Substitutions in a nanobody against a clostridial LysR-type protein

The target is an HTH lysR-type domain-containing protein from Clostridia.

Target sequence: MYNLKYKIWLDNDGKVFGQGPYELLVRVKEKGSLSEAAKSMDMSYNKAFNLIKNIEGRLGFSLIKSKTGGVGGGFSLLTDDAENLLQTYAKFYKECEEALNNIFNKYFT

Starting nanobody, numbered sequentially along the chain: DVQLQESGGGLVQAGGSLRLSCAASGSISRFYDVGWWRQAPGKEREFVARILLGHIIRLADSVKGRFTISIDSAENTLALQMNRLKPEDTAVYYCFAEFDDVYWGQGTQVTVSS

Structure prediction before any mutation:
């Protein structure tokens, strides 16, 4: 019997947000550091930084802020906008998952 | 509203194992964030493990390699398998689930003797 597989991301003239950026920001929140979050995902700091800046540019708002303006790296906080985006994306994802499973079951099980 | 009920706590010797379960009155799979926190006497509640979006597993550094978190869809439960337990794991363990609101269980005591 089949298993349903899919990926869902938000796009605005390019990929804006999806599971990868979601997980990165979750790890930033957990660790208080973009550097440590990136390391935990086998991602260089520069790659993680550029990913975040590119997304911020497409979104039009900041996702990460430094408490002291970047003094000595390793202290990063999510903005209120980022927190809202994480929650909204997570709810959206779960509602999509439910709908997709219902449609899948209608046709294949 | 969702009711969460933990079970499986108890007394175990260091090095032993316990499996905690959290039963939900509604579908556990509807929540985007489910997991476990713990509180030792005189300390603040601390994060232990979580499953985000049904598949993203996050564990506290102190329990990585020893604890495993999973969802049992057939039983509609969230499970925490705890291996190689240490006295420092002694705490009340709370399950939680979040979608719009955060729901907490009443907690189950885990005591690890040396």
């Amino acid at each position: 019997m089949y298993n349903l597989k899919y990926k869902i991301w938000l796009d605005n003239d390019g990929k804006v947000f999806g599971q990868g950026p979601y997980e990165l920001l979750v790890r930033v929140k957990e660790k208080g550091s973009l550097s440590e979050a990136a390391k935990s995902m086998d991602m260089s700091y520069n790659k993680a930084f550029n990913l975040i800046k590119n997304i911020e540019g497409r979104l039009g708002f900041s996702l990460i802020k430094s408490k002291t303006g970047g003094v000595g790296g390793g202290f990063s906080l999510l903005t209120d906008d980022a927190e809202n985006l994480l929650q909204t994306y997570a709810k959206f994802y779960k509602e999509c998952e439910e709908a997709l499973n219902n449609i899948f079951n209608k046709y294949f099980t | 509203d969702v009711q969460l009920q933990e079970s499986g706590g108890g007394l175990v010797q260091a090095g032993g194992s316990l499996r905690l379960s959290c039963a939900a009155s509604g579908s556990i799979s509807r929540f985007y964030d489910v997991g476990w926190w713990r509180q030792a006497p005189g300390k603040e509640r601390e994060f232990v493990a979580r499953i985000l979006l049904g598949h993203i597993i996050r564990l506290a550094d102190s329990v990585k390699g020893r604890f495993t978190i999973s969802i049992d869809s057939a039983e509609n439960t969230l499970a925490l398998q705890m291996n190689r337990l240490k006295p420092e794991d002694t705490a009340v363990y709370y399950c939680f689930a979040e979608f719009d609101d955060v729901y907490w269980g009443q907690g189950t005591q885990v005591t690890v003797s040396s």

All structures and all changes in binding described here are computational predictions, and none has been checked by experiment.

What does L53F+I56H do to the starting nanobody? The variant is predicted to bind much more weakly. In the binder's CDR2 loop, Leu53 originally packs against target Tyr22, Ala90 and Tyr93, and Ile56 against target Tyr22 and Glu23. The variant has no reliable modelled placement, so crowding by phenylalanine and the polarity of histidine are only possible causes.

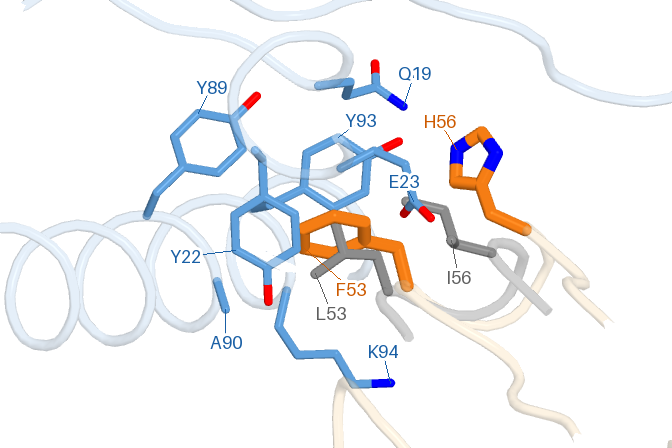
L53F+I56H near target Tyr22, Glu23, Ala90 and Tyr93, with old side chains in gray, new ones in orange and target residues in blue. Throughout, dashed lines are the polar contacts of just the one model drawn; the description keeps to bonds found in a majority of the models.

How does Y32E+R58Y compare with the starting sequence? Predicted binding is far weaker, and the complex is uncertain. Binder Tyr32, in CDR1, normally hydrogen-bonds to target Gln87 and lies against Ala90, Lys91 and Lys94, while binder Arg58 forms a salt bridge with target Glu30. Glutamate lacks the broad ring and tyrosine lacks the positive charge, so either loss could matter.

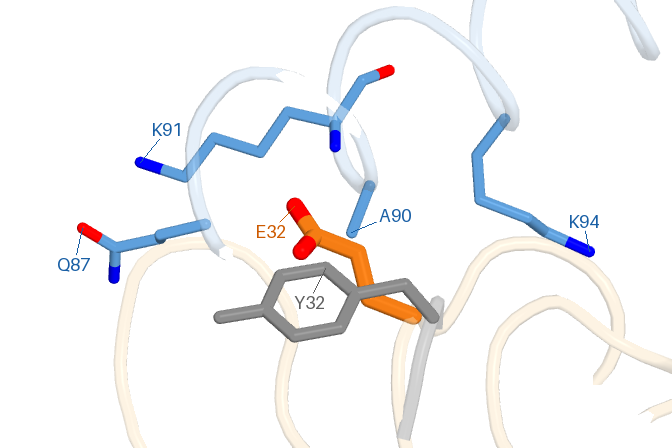
Y32E overlaid on the starting pose, beside target Gln87, Ala90, Lys91 and Lys94.

What happens with L53I alone? This variant is predicted to bind more tightly and becomes the parent sequence, on which further substitutions are made. Ile53 keeps leucine's contacts with target Tyr22, Ala90 and Tyr93 and adds Tyr89 and Lys94. The backbone of binder Gly54 also gains a hydrogen bond to target Gln19. Leucine and isoleucine are the same size, so branching closer to the backbone probably suits this tyrosine-rich patch.

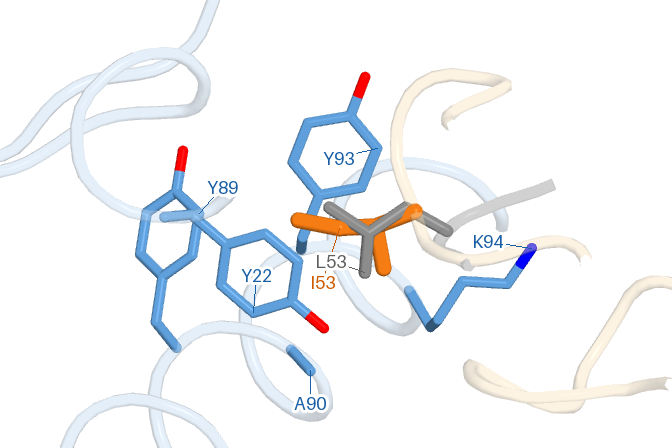
L53I among target Tyr22, Tyr89, Ala90, Tyr93 and Lys94.

What is the effect of L52F+F99I? The model has it binding much more weakly than the parent sequence, with no dependable orientation. Before the change, binder Leu52 rests on target Tyr22 and Val26, and binder Phe99, in CDR3, on target Lys91 and Glu95. A ring may be too bulky at 52, or may be missed at 99.

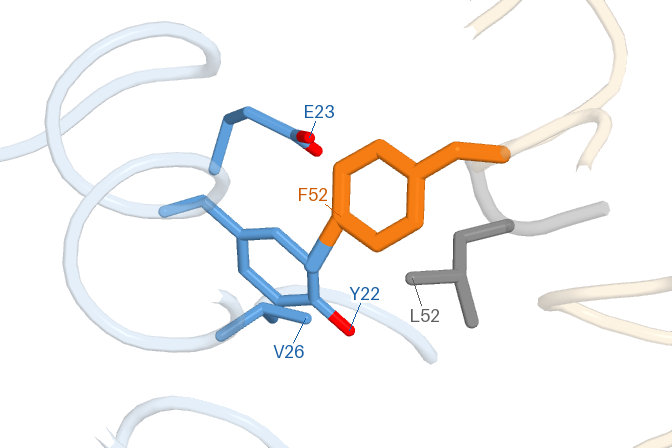
L52F beside target Tyr22, Glu23 and Val26.

How does R58Q+F99M fare? It is predicted to bind far more weakly. Binder Arg58 pairs with target Glu30 but also sits near the like charges of target Arg27 and Lys31. Glutamine would remove that repulsion along with the salt bridge, while methionine replaces the flat ring of binder Phe99 with a flexible chain. The new contacts cannot be modelled reliably, and the two effects cannot be separated.

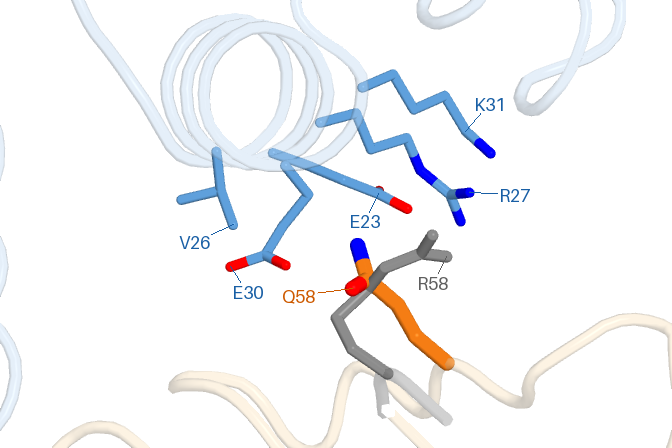
R58Q near target Arg27, Glu30 and Lys31.

What follows from R30T+I53V? Computed binding is much weaker. Val53 still meets target Tyr22, Ala90 and Tyr93 but no longer reaches Tyr89 or Lys94. Binder Gly54 loses its hydrogen bond to target Gln19, although binder His55 gains one and also packs against target Tyr93. Binder position 30 only grazes the target before and after, so the shorter side chain at 53 is the likelier cause, though it is not tested alone.

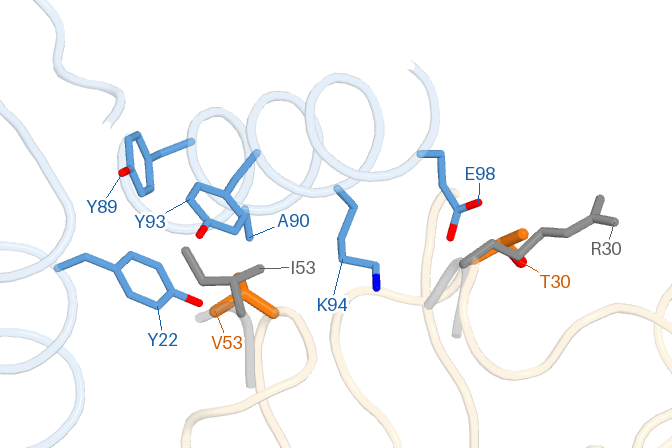
R30T+I53V with target Tyr22, Tyr89, Tyr93, Lys94 and Glu98.

What does L52T do by itself? The variant is expected to bind much more weakly, and its position on the target is unresolved. Threonine is shorter and more polar than leucine, so it probably cannot cover target Tyr22 and Val26 as binder Leu52 does. Its hydroxyl group would also be poorly served by a nonpolar surface.

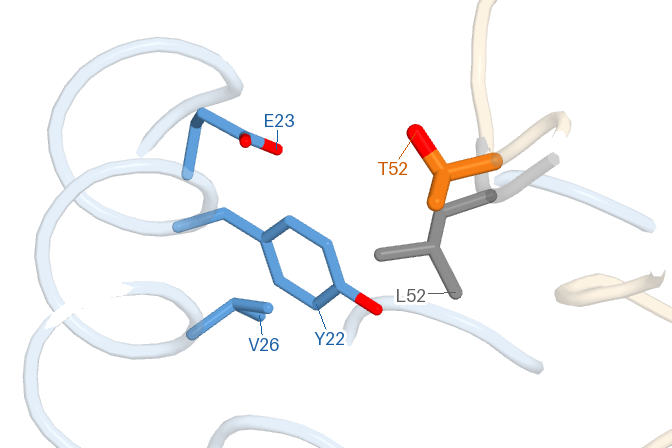
L52T next to target Tyr22, Glu23 and Val26.

How does the nanobody respond to F31L+I56V? It is predicted to bind far more weakly, with no trustworthy structure for the complex. In the parent sequence, Phe31 only brushes target Lys94, while Ile56 packs against target Tyr22 and Glu23. Valine may cover less of that surface, or the lost ring may help to shape CDR1.

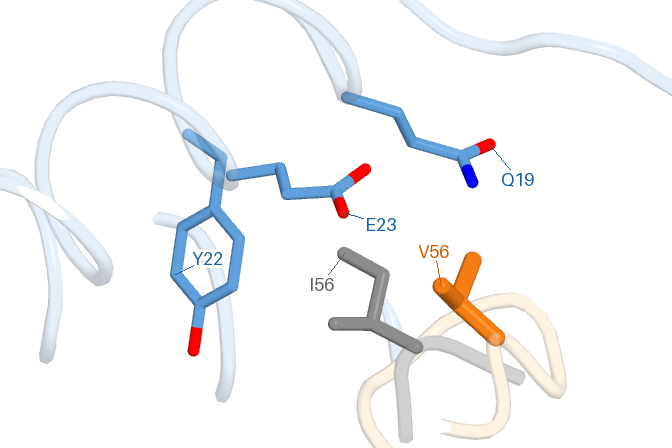
I56V near target Gln19, Tyr22 and Glu23.

What about I56P+F99I? Modelled binding is much weaker, and the new contacts are uncertain. Proline constrains the CDR2 backbone where it meets target Tyr22 and Glu23, while isoleucine removes the ring lying against target Lys91 and Glu95. Either could be responsible.

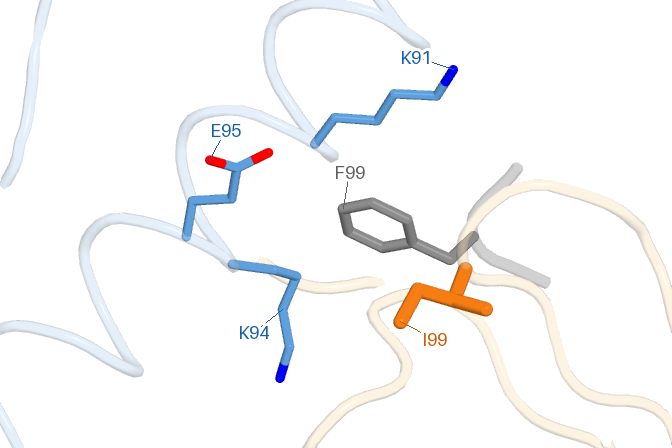
F99I overlaid on the parent pose, with target Lys91, Lys94 and Glu95.

What does I56P do without its partner? It too is predicted to bind much more weakly, again with no settled placement. Proline may distort the loop and give up packing against target Tyr22 and Glu23. Since this substitution is enough for a large loss, the previous variant says little about F99I.

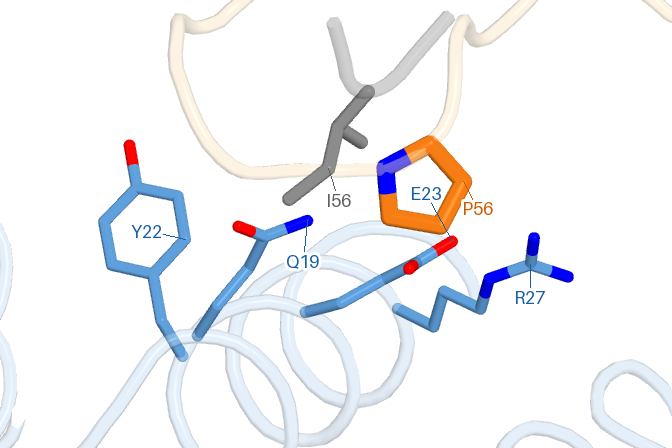
I56P overlaid on the parent pose, with target Gln19, Tyr22, Glu23 and Arg27.

What comes of R30H+E98Q? The variant is predicted to bind more tightly and is the new parent sequence, retaining L53I. Binder His30 lightly touches target Lys94, as arginine did, and now target Glu98 too. Binder residue 98 only skims target Gln87 in either form. Both substitutions replace a charged residue at the rim with a largely neutral one, but these faint contacts do not explain the gain.

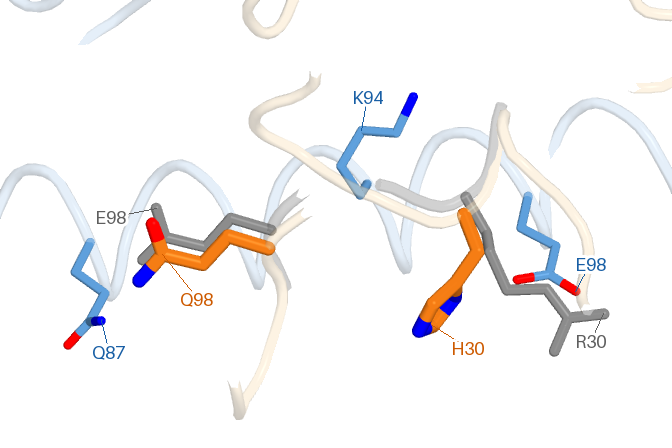
R30H+E98Q on the binder, near target Gln87, Lys94 and Glu98.

How does F31D affect binding? The prediction is for far weaker binding, without a well-defined complex. Binder Phe31 makes only glancing contact with target Lys94, so direct contacts do not account for the loss. The ring may support the shape of CDR1 in a way that a small, charged aspartate cannot.

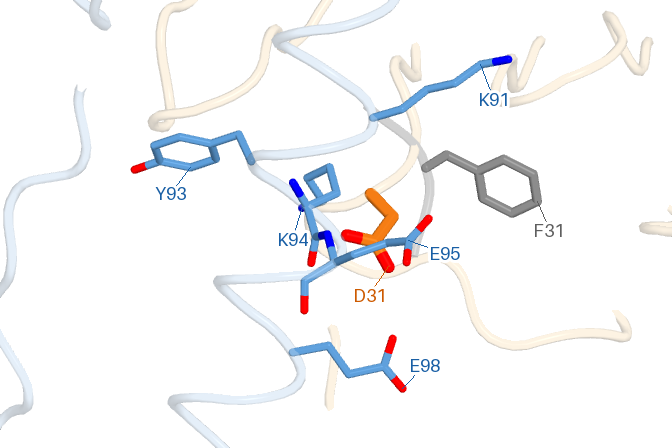
F31D overlaid on the parent pose, near target Lys91, Lys94, Glu95 and Glu98.

What does H55N+I56F change? This variant is computed to bind more tightly, and both substitutions join the parent sequence. Where Ile56 met target Tyr22 and Glu23, Phe56 lies across Glu23, Val26 and Arg27, and the backbone of binder Ile53 gains a hydrogen bond to target Gln19. The ring plausibly suits the valine and the nonpolar stems of the charged residues on this helix. Binder residue 55 has no persistent contact in either form, but asparagine could contribute through loop shape.

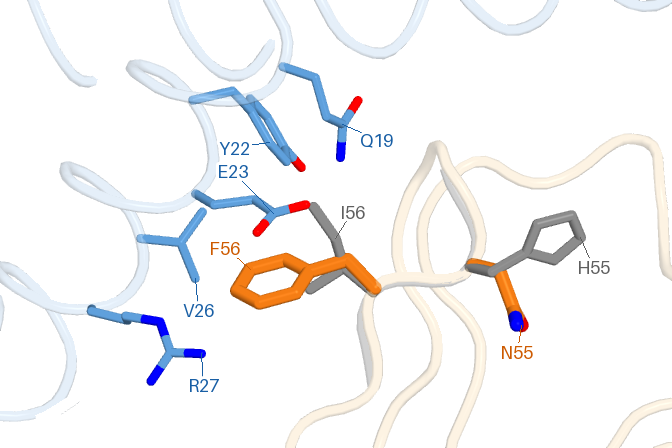
H55N+I56F beside target Gln19, Tyr22, Glu23, Val26 and Arg27.

How does Q98H+F99V compare with this parent sequence? It is predicted to bind much more weakly and cannot be placed with confidence. Binder Gln98 scarcely meets target Gln87, whereas binder Phe99 now packs against target Lys91 and Lys94. Valine probably covers those long lysine chains less well, though histidine may share the blame.

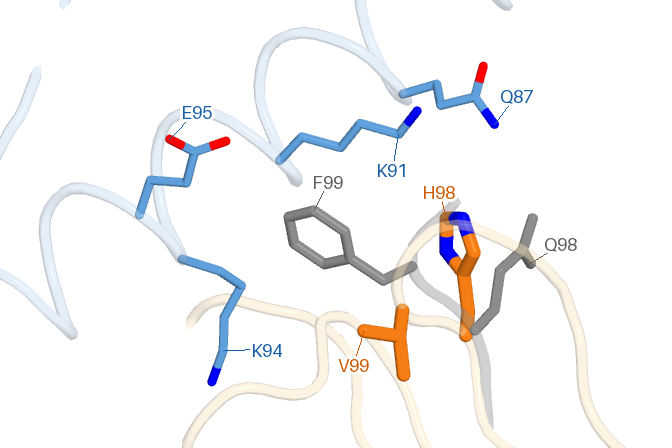
Q98H+F99V overlaid on the parent pose, with target Gln87, Lys91, Lys94 and Glu95.

What happens when H30R+F56I restores two starting residues? The variant is predicted to bind more weakly. In the parent sequence, His30 now hydrogen-bonds to target Glu98, while arginine merely grazes target Lys94. Ile56 contacts target Gln19, Tyr22 and Glu23, giving up Val26 and Arg27. Binder Leu52 regains target Tyr22, but binder Ile53 loses its backbone bond to target Gln19. The result supports keeping His30 and Phe56 without showing which matters more.

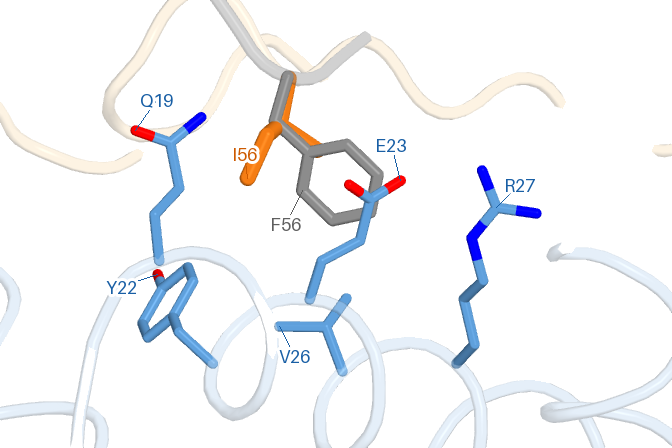
F56I near target Gln19, Tyr22, Glu23, Val26 and Arg27.

What is the result of I53M+F56I? Predicted binding is much weaker. Met53 packs against target Gln19, Tyr22, Tyr89, Ala90 and Tyr93, but loses Lys94 and the backbone bond to Gln19. Ile56 again gives up target Val26 and Arg27, while binder Leu52 regains target Tyr22. The previous variant also carries F56I and loses less, which suggests that flexible methionine is a poor replacement for branched isoleucine here.

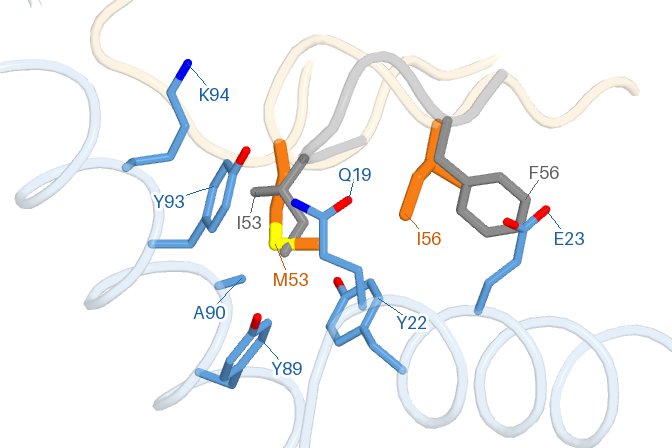
I53M+F56I with target Gln19, Tyr22, Glu23, Tyr89, Tyr93 and Lys94.

The best design carries R30H+L53I+H55N+I56F+E98Q. It has a confidently modelled interface and is predicted to bind much more tightly than the starting nanobody.

Its sequence is: DVQLQESGGGLVQAGGSLRLSCAASGSISHFYDVGWWRQAPGKEREFVARILIGNFIRLADSVKGRFTISIDSAENTLALQMNRLKPEDTAVYYCFAQFDDVYWGQGTQVTVSS

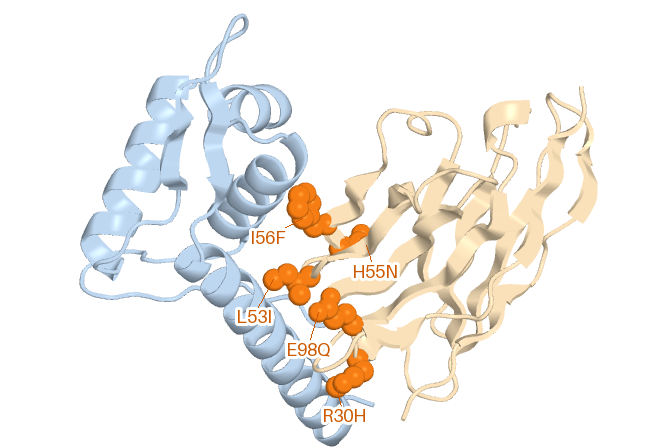
The whole final complex, with the target in pale blue, the binder in pale orange and side chains that differ from the start as orange spheres.

Against this target, the predictions favor a CDR2 that lays closely fitting hydrophobic side chains on the helices. Isoleucine is preferred at binder position 53, where it reaches target Tyr22, Tyr89, Ala90, Tyr93 and Lys94. Beside it, binder Leu52 covers target Val26, and binder Phe56, introduced together with Asn55, spans target Glu23, Val26 and Arg27.

The favored design also keeps aromatic rings at binder positions 32 and 99 against target Lys91 and Lys94, with Tyr32 hydrogen-bonding to target Gln87. Polar pairs complete the interface: binder Arg58 with target Glu30, binder Asp100 with target Lys91, and binder His30 with target Glu98. Support for these positions comes from modelled contacts and paired substitutions, and for Asp100 from contacts alone.

The predictions argue most directly against threonine at binder position 52, proline at 56 and aspartate at 31, where phenylalanine is worth keeping despite its slight contact. Phenylalanine, valine or methionine at 53, phenylalanine at 52, and replacements of Tyr32, Arg58 or Phe99 also look unfavorable, with less certainty because each comes with a second substitution.